Side-chain replacements in a minibinder against a TonB C-terminal domain-containing protein

The surface covered by the binder was mostly a face of beta strands, with a helix alongside, on a bacterial TonB C-terminal domain-containing protein. It mixed aliphatic and aromatic side chains with polar and charged ones. The 66-residue minibinder lay across it as two helices joined by a loop. All structures and outcomes here were computed, so statements about binding are predictions and not measurements.

Target sequence: MSMAGATALSLLAASPASATAEPARDYIEASSYLRSDAEFEAWYGLVHRLRRDFDDICGDTFCEGDYSNIQSLSFRCSVERSSGRIGQCLWLFAASNEDIDPATGRVNVQFQHWRCRAPLASRTTMEALLGALAGDTPMRAPLPGTPRTLYDGLIDCL

Starting binder sequence: MKEKLKEVIKNAIEKFLEKMKKLIQELKQDEEMTEFEFLEILKNLAKFAKKEKRKLKKLEKFLEKQ

Predicted complex (target, then binder):
């Protein structure tokens, strides 16, 4: 009685190790990320209220300094397409100051602009931002996951 | 004196517009900015320019009466 145990065991078939590529970062502008009518209304409503509220308070706050005429130009965010995470939100401003010496006629025109970064917590999503800022006073509302506000960001920037 | 003041105000308006044009060129080179966003900025800058021109014209008239 011979016991022939022939076991040809193929141990090969090891799949190539998957490449450990970093996730792709694909940032787009917030208005290109949004999809529904409700999201567009929330976004453009937010942009409108931010400009309105800034214009309402500037005379008693930021416009008491070197520039009395700071204008809100735009509020924009970069958004990672795959995750909805915000890379950054920037609030753009411009102002001018004209100094005309009536005795000499010398004209000095100063013109300034600012890109003010919102003090967002890491991993803030567009959905979380729109939810947190949906109310009537978005500039004073706490940003997602932080007690900080857009107003705090303006203090650090303007 | 009156003509000198008009030239000073004209030069102030021109300097303001020159600096605004420089900002517009910087923003135009921002490749992350959409065309719609850029047009919104241009609209807001146009309103700003109208306000500043009006302010400087009022200043001209006030100073002519001094």
């Amino acid at each position: 009685m011979s016991m022939a145990g022939a076991t040809a065991l193929s141990l090969l078939a090891a799949s190539p190790a998957s490449a450990t590529a970093e996730p792709a970062r694909d940032y787009i502008e917030a208005s290109s990320y949004l999809r529904s009518d409700a999201e567009f209304e929330a976004w453009y409503g937010l942009v409108h209220r931010l400009r309105r509220d800034f214009d309402d308070i500037c005379g008693d706050t930021f416009c008491e300094g070197d520039y009395s005429n700071i204008q809100s130009l735009s509020f924009r965010c970069s958004v990672e397409r795959s995750s909805g995470r915000i890379g950054q939100c920037l609030w753009l401003f411009a102002a001018s100051n004209e100094d005309i010496d009536p005795a000499t006629g010398r004209v000095n025109v100063q013109f300034q602009h600012w890109r003010c970064r919102a003090p967002l917590a890491s991993r803030t999503t567009m959905e979380a931002l729109l939810g947190a800022l949906a109310g009537d006073t978005p500039m004073r509302a706490p940003l997602p996951g932080t007690p900080r506000t857009l107003y705090d960001g303006l203090i650090d920037c303007l | 004196m009156k003509e000198k003041l008009k030239e000073v105000i004209k030069n102030a308006i021109e300097k303001f517009l020159e600096k605004m044009k420089k900002l517009i060129q910087e923003l135009k080179q921002d490749e992350e900015m959409t065309e719609f966003e850029f047009l919104e900025i241009l609209k807001n800058l146009a309103k700003f320019a109208k306000k500043e021109k009006r302010k400087l014209k009022k200043l001209e008239k006030f100073l002519e009466k001094q």

The binder's first helix ran over target V107, V109, F111 and H113, its loop passed target R76 and R115, and its second helix stretched from target Y44 and R51 across L73 to E98. Each step made a pair of replacements in the reference, meaning the best design so far, and was compared with it. Replaced residues always belong to the binder.

The first step was N44D+L59A. N44, in the second helix, hydrogen-bonded to target R51 and to the backbone of target L73, while L59 only grazed target I100. The variant came out far behind in the prediction. It had no reliable bound structure from which to read contacts. An asparagine amide can both donate and accept hydrogen bonds, whereas aspartate only accepts, which may have cost the backbone bond.

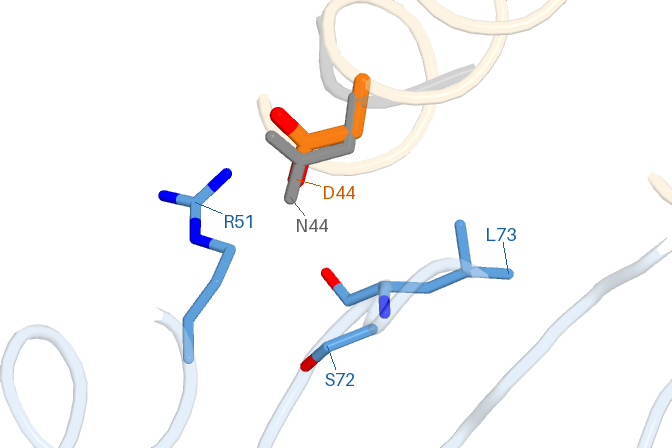
N44D laid onto the reference pose near target R51, S72 and L73, with the old side chain gray, the new one orange and target residues blue. Dashes in these pictures mark polar contacts in a single prediction; the text goes by what most predictions agree on, which may be fewer bonds.

Next came L23N+N44Y. L23, in the first helix, rested on target F111 and H113, and N44 held its bonds to target R51 and L73. The prediction put this pair far behind, again without a dependable placement. Asparagine probably made a poor cover for the rings at position 23, and tyrosine may have been too long at position 44, but the effects could not be separated.

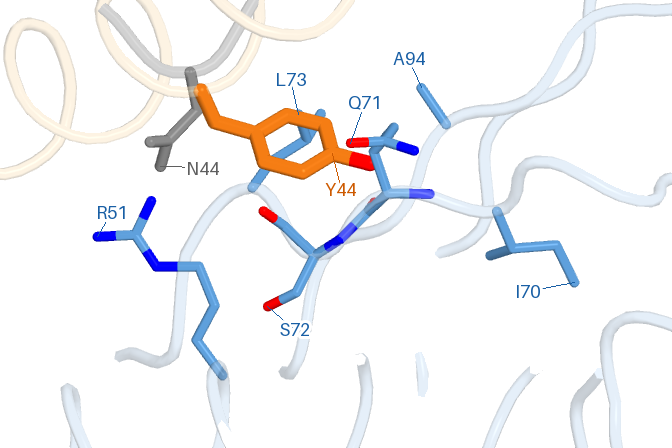
N44Y laid onto the reference pose beside target R51, Q71, L73 and their neighbors.

A12L+N44R changed the small A12, which touched target I100 from the first helix, along with the same bridging asparagine. This design fell behind the reference. L12 moved onto target E98 and V107. R44 lay against target R51 and L73 but made neither of the old hydrogen bonds. Losing them while placing one positive charge beside another was a likely cost.

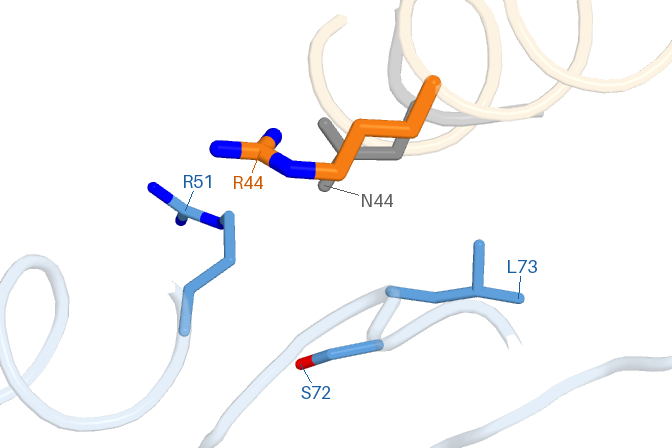
N44R with target R51, S72 and L73.

In F16L+E26Q, both in the first helix, F16 had lain against target S96 and F111, and E26 had scarcely reached target H113. The result came out behind. Q26 remained marginal, while L16 touched target V109 in place of the old partners, and binder K55 lost its salt bridge to target E98. Leucine may have been too small to fill the space the ring had occupied.

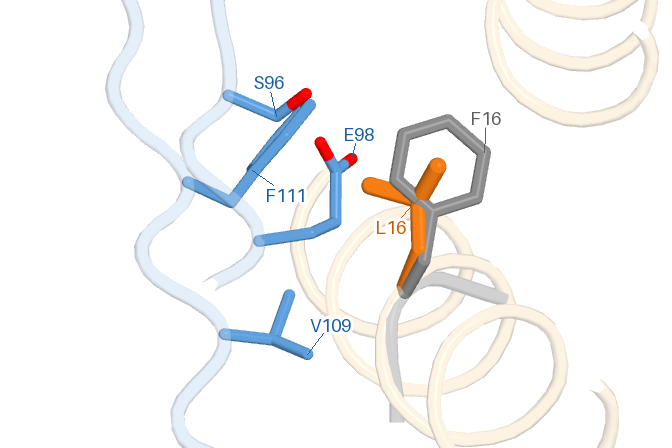
F16L among target S96, E98, V109 and F111.

The following step, E32Y+L45E, altered E32, a loop residue that brushed target R76, and L45, which sat on target L73 from the second helix. It finished far behind, and the model could not settle on a complex. A carboxylate pressed against leucine gives up water without gaining a partner, so L45E was a plausible cause, although the tyrosine could have contributed.

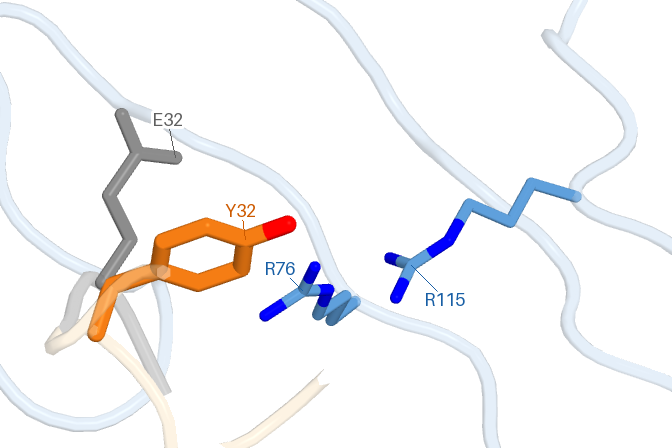
E32Y laid onto the reference pose near target R76 and R115.

K15R+K51S involved a lysine on each helix. K15 lay along target V107 and V109 and hydrogen-bonded to the V107 backbone, while K51 had only a glancing contact with target Q71. The prediction placed the variant behind. R15 kept the backbone bond but came up against target R106, and S51 had no lasting contact. Repulsion between the arginines may have hurt, as may the accompanying loss of the bond from binder N44 to target R51.

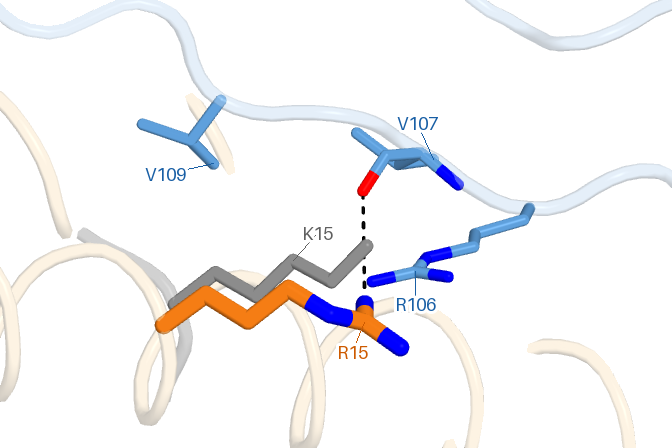
K15R with target R106, V107 and V109.

Then came K19M+E52Q. K19 stretched over target V109 and F111 from the first helix. E52, in the second, hydrogen-bonded to target N69 and S96 despite lying near the like-charged E98. The pair landed far behind. M19 kept the old partners and added target Q110, and Q52 bonded to target N69 and E98 but released S96. That loss, or the loss of binder N44's bond to target R51, may have mattered, but the contacts did not readily explain so large a drop.

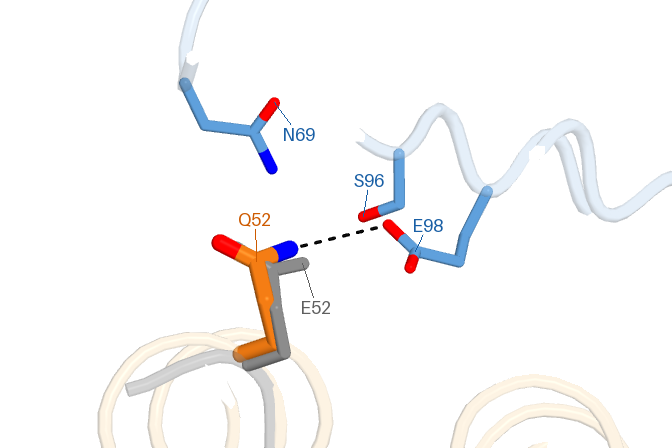
E52Q with target N69, S96 and E98.

E37R+K55D reversed two charges on the second helix. E37 formed a salt bridge with target R76, though it also lay near target E29, and K55 formed one with target E98. This variant came out far behind, with no trustworthy bound arrangement. Each replacement would have set a charge against a like one where an opposite pair had been, which probably accounted for the result.

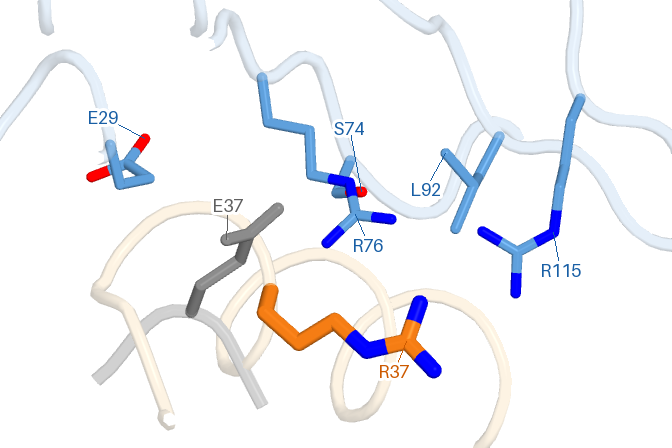
E37R laid onto the reference pose among target E29, S74, R76, L92 and R115.

In L27K+I41L, L27 at the end of the first helix had touched target L92, and I41 in the second had fitted against target L73, S74 and L92. The design trailed far behind the reference. K27 approached the positive target R115, binder D30 lost its salt bridge to that arginine, and L41 retained only target L73. Both positions thus let go of L92, suggesting that shape mattered here as well as charge.

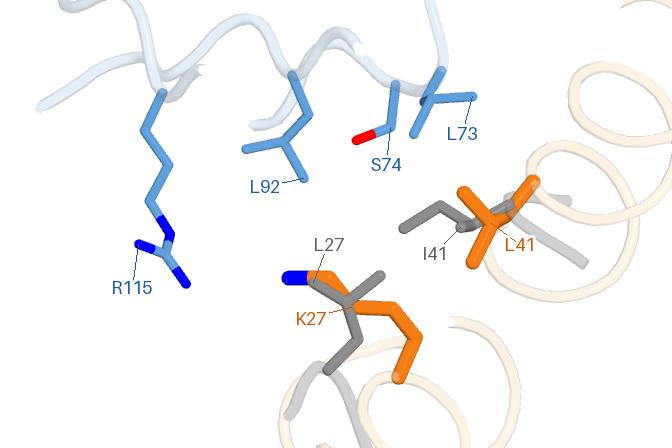
I41L and L27K with target L73, S74, L92 and R115.

F16M+D30Q changed the ring resting on target S96 and F111 and the loop aspartate that paired with target R76 and R115. Far behind was where the prediction left it. M16 only skimmed target S96, E98 and V109, the neutral Q30 hardly met the arginines, and binder E37 also lost its salt bridge to R76. Looser packing and weaker charge pairing could both have contributed.

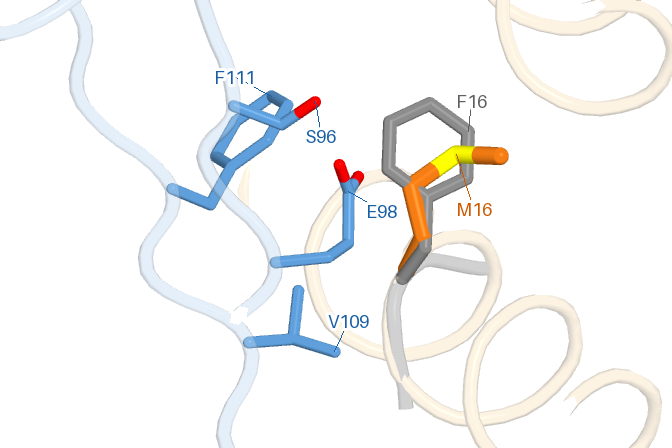
F16M among target S96, E98, V109 and F111.

The next step was M33F+N44Y. M33 leaned on target R76 from the loop, and N44 linked target R51 to the L73 backbone. The variant came out far behind. F33 added contact with target L92, but binder D30 no longer paired with R76. Y44 still bonded to R51 but not to the L73 backbone. Every design that replaced N44 had fallen behind, which suggested that its short amide suited the site, although it was never replaced alone.

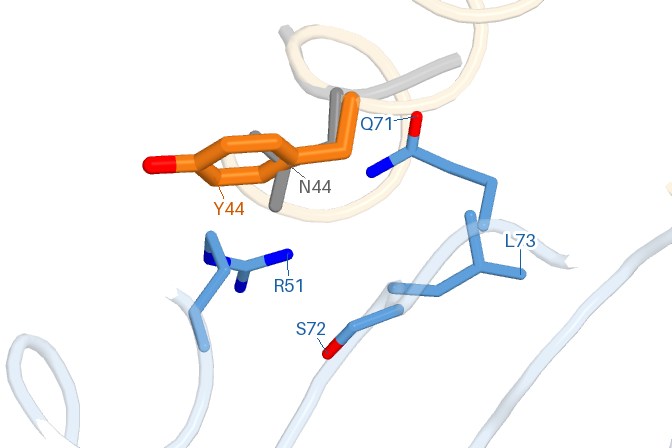
N44Y with target R51, Q71, S72 and L73.

F16L+L56E took away the ring on target S96 and F111 together with L56, which lay against target E98 from the second helix. It too ended far behind. L16 touched only target F111 this time, E56 made no steady contact, and binder K55 again lost its bridge to E98. The drop exceeded that of the earlier F16L design, perhaps because an acid had been added near an acidic target residue.

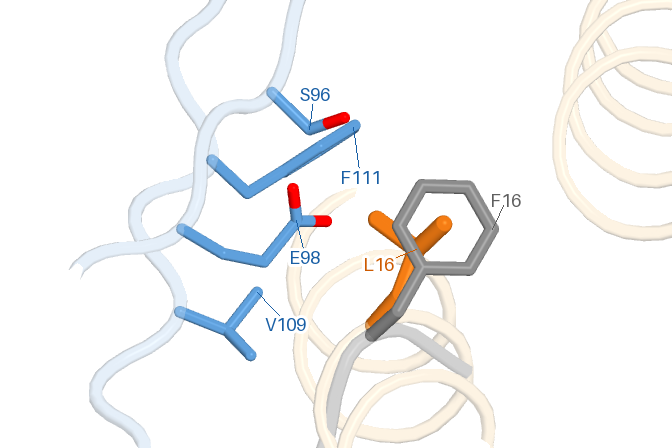
F16L with target S96, E98, V109 and F111.

K21Q+F48I paired K21, which made no regular contact with the target, with F48, which spread from the second helix over target N69, Q71, A94, A95 and F111. The prediction had it behind. Q21 also stayed clear of the target, I48 lost N69 and F111, and the binder shifted. The smaller, branched side chain was the likelier cause, since alanines leave room that a broad ring can fill.

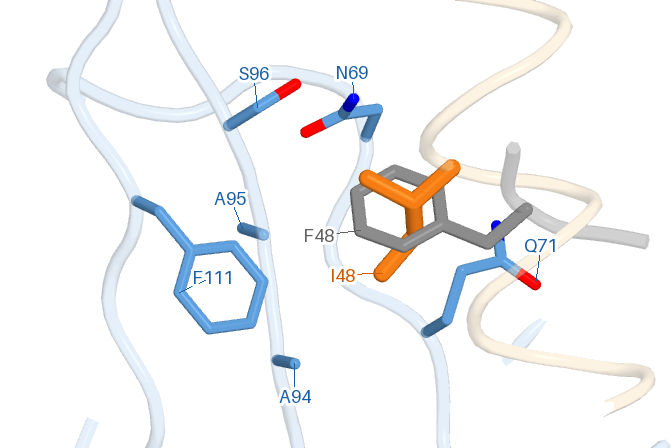
F48I among target N69, Q71, A94, A95, S96 and F111.

In K15E+E32T, K15 had lain along target V107 and V109, bonding to the V107 backbone, and E32 had just reached target R76. This design came out ahead in the prediction and became the reference, so both replacements were carried forward. E15 gave up the backbone bond but formed a salt bridge with target R106, the residue that R15 had met with a like charge. T32 hydrogen-bonded to target R76 through both side chain and backbone. Either could have brought the gain, though the backbone bond alone had also appeared in designs that fell behind.

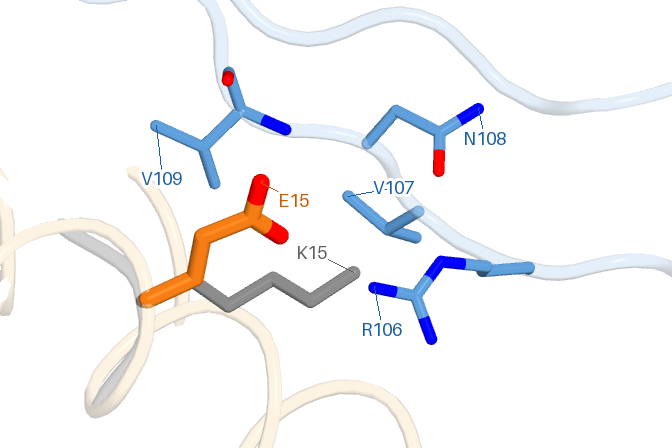
K15E with target R106, V107, N108 and V109.

E26Q+K55G was made on this new reference, where E26 grazed target H113 and K55 paired with target E98. It dropped far behind. Q26 changed little, but G55 offered the target nothing, and binder E15 lost its bridge to target R106. Removing the lysine's charge pair probably mattered most, and glycine may also have loosened the helix.

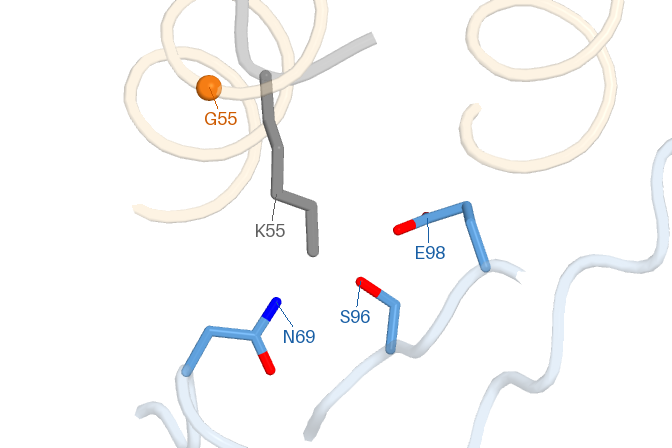
K55G with target N69, S96 and E98.

L23Y+L59K changed L23, on target F111 and H113, and L59, which in this reference touched target V107 from the second helix. The variant came out ahead, and both replacements were kept. Y23 held F111 and H113 and extended to target L73, while K59 lay loosely near target E98 and I100. The larger ring plausibly filled the interface better, though the lysine's charge near E98 may have helped. E15's bridge to target R106 disappeared, so the lead did not depend on it.

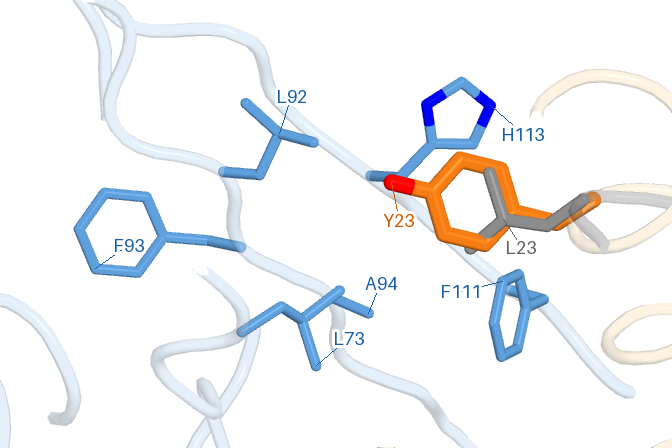
L23Y among target L73, L92, F93, A94, F111 and H113.

The best design overall carried K15E+L23Y+E32T+L59K. It came out far ahead of the start in the prediction, with a confidently modelled interface.

Final binder sequence: MKEKLKEVIKNAIEEFLEKMKKYIQELKQDETMTEFEFLEILKNLAKFAKKEKRKLKKKEKFLEKQ

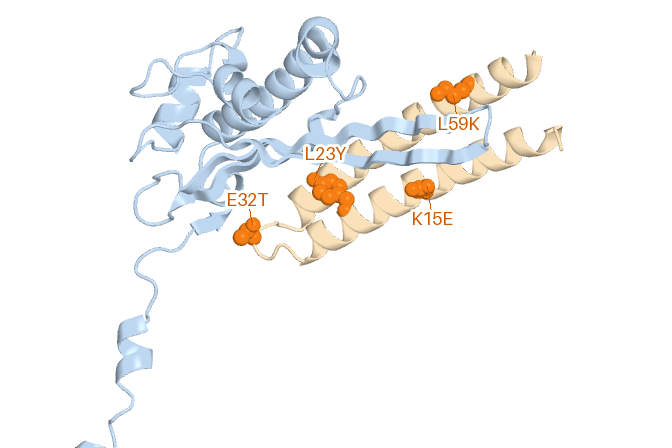
The final complex, with the target pale blue, the binder pale orange and side chains that differ from the start as orange spheres.

Because replacements came in pairs, the preferences of single positions remained inferences. Across the middle of the strands, the predictions favored aromatic rings at binder positions 16, 23 and 48, covering target S96, F111, H113 and A94, with isoleucine at 41 and leucine at 45 against target L73. They favored asparagine at 44, between target R51 and the L73 backbone. Toward target R76 and R115 they favored acids at 30 and 37 and threonine at 32, and around target N69, S96 and E98 they favored keeping glutamate at 52 and lysine at 55. Glutamate at 15 accompanied a gain, although its salt bridge did not persist. The changes to avoid, by these predictions, were shrinking the rings, putting charges in place of leucines 27, 45 and 56, replacing N44, removing or reversing the salt bridges at 30, 37 and 55, and bringing new positive side chains up against the target's arginines.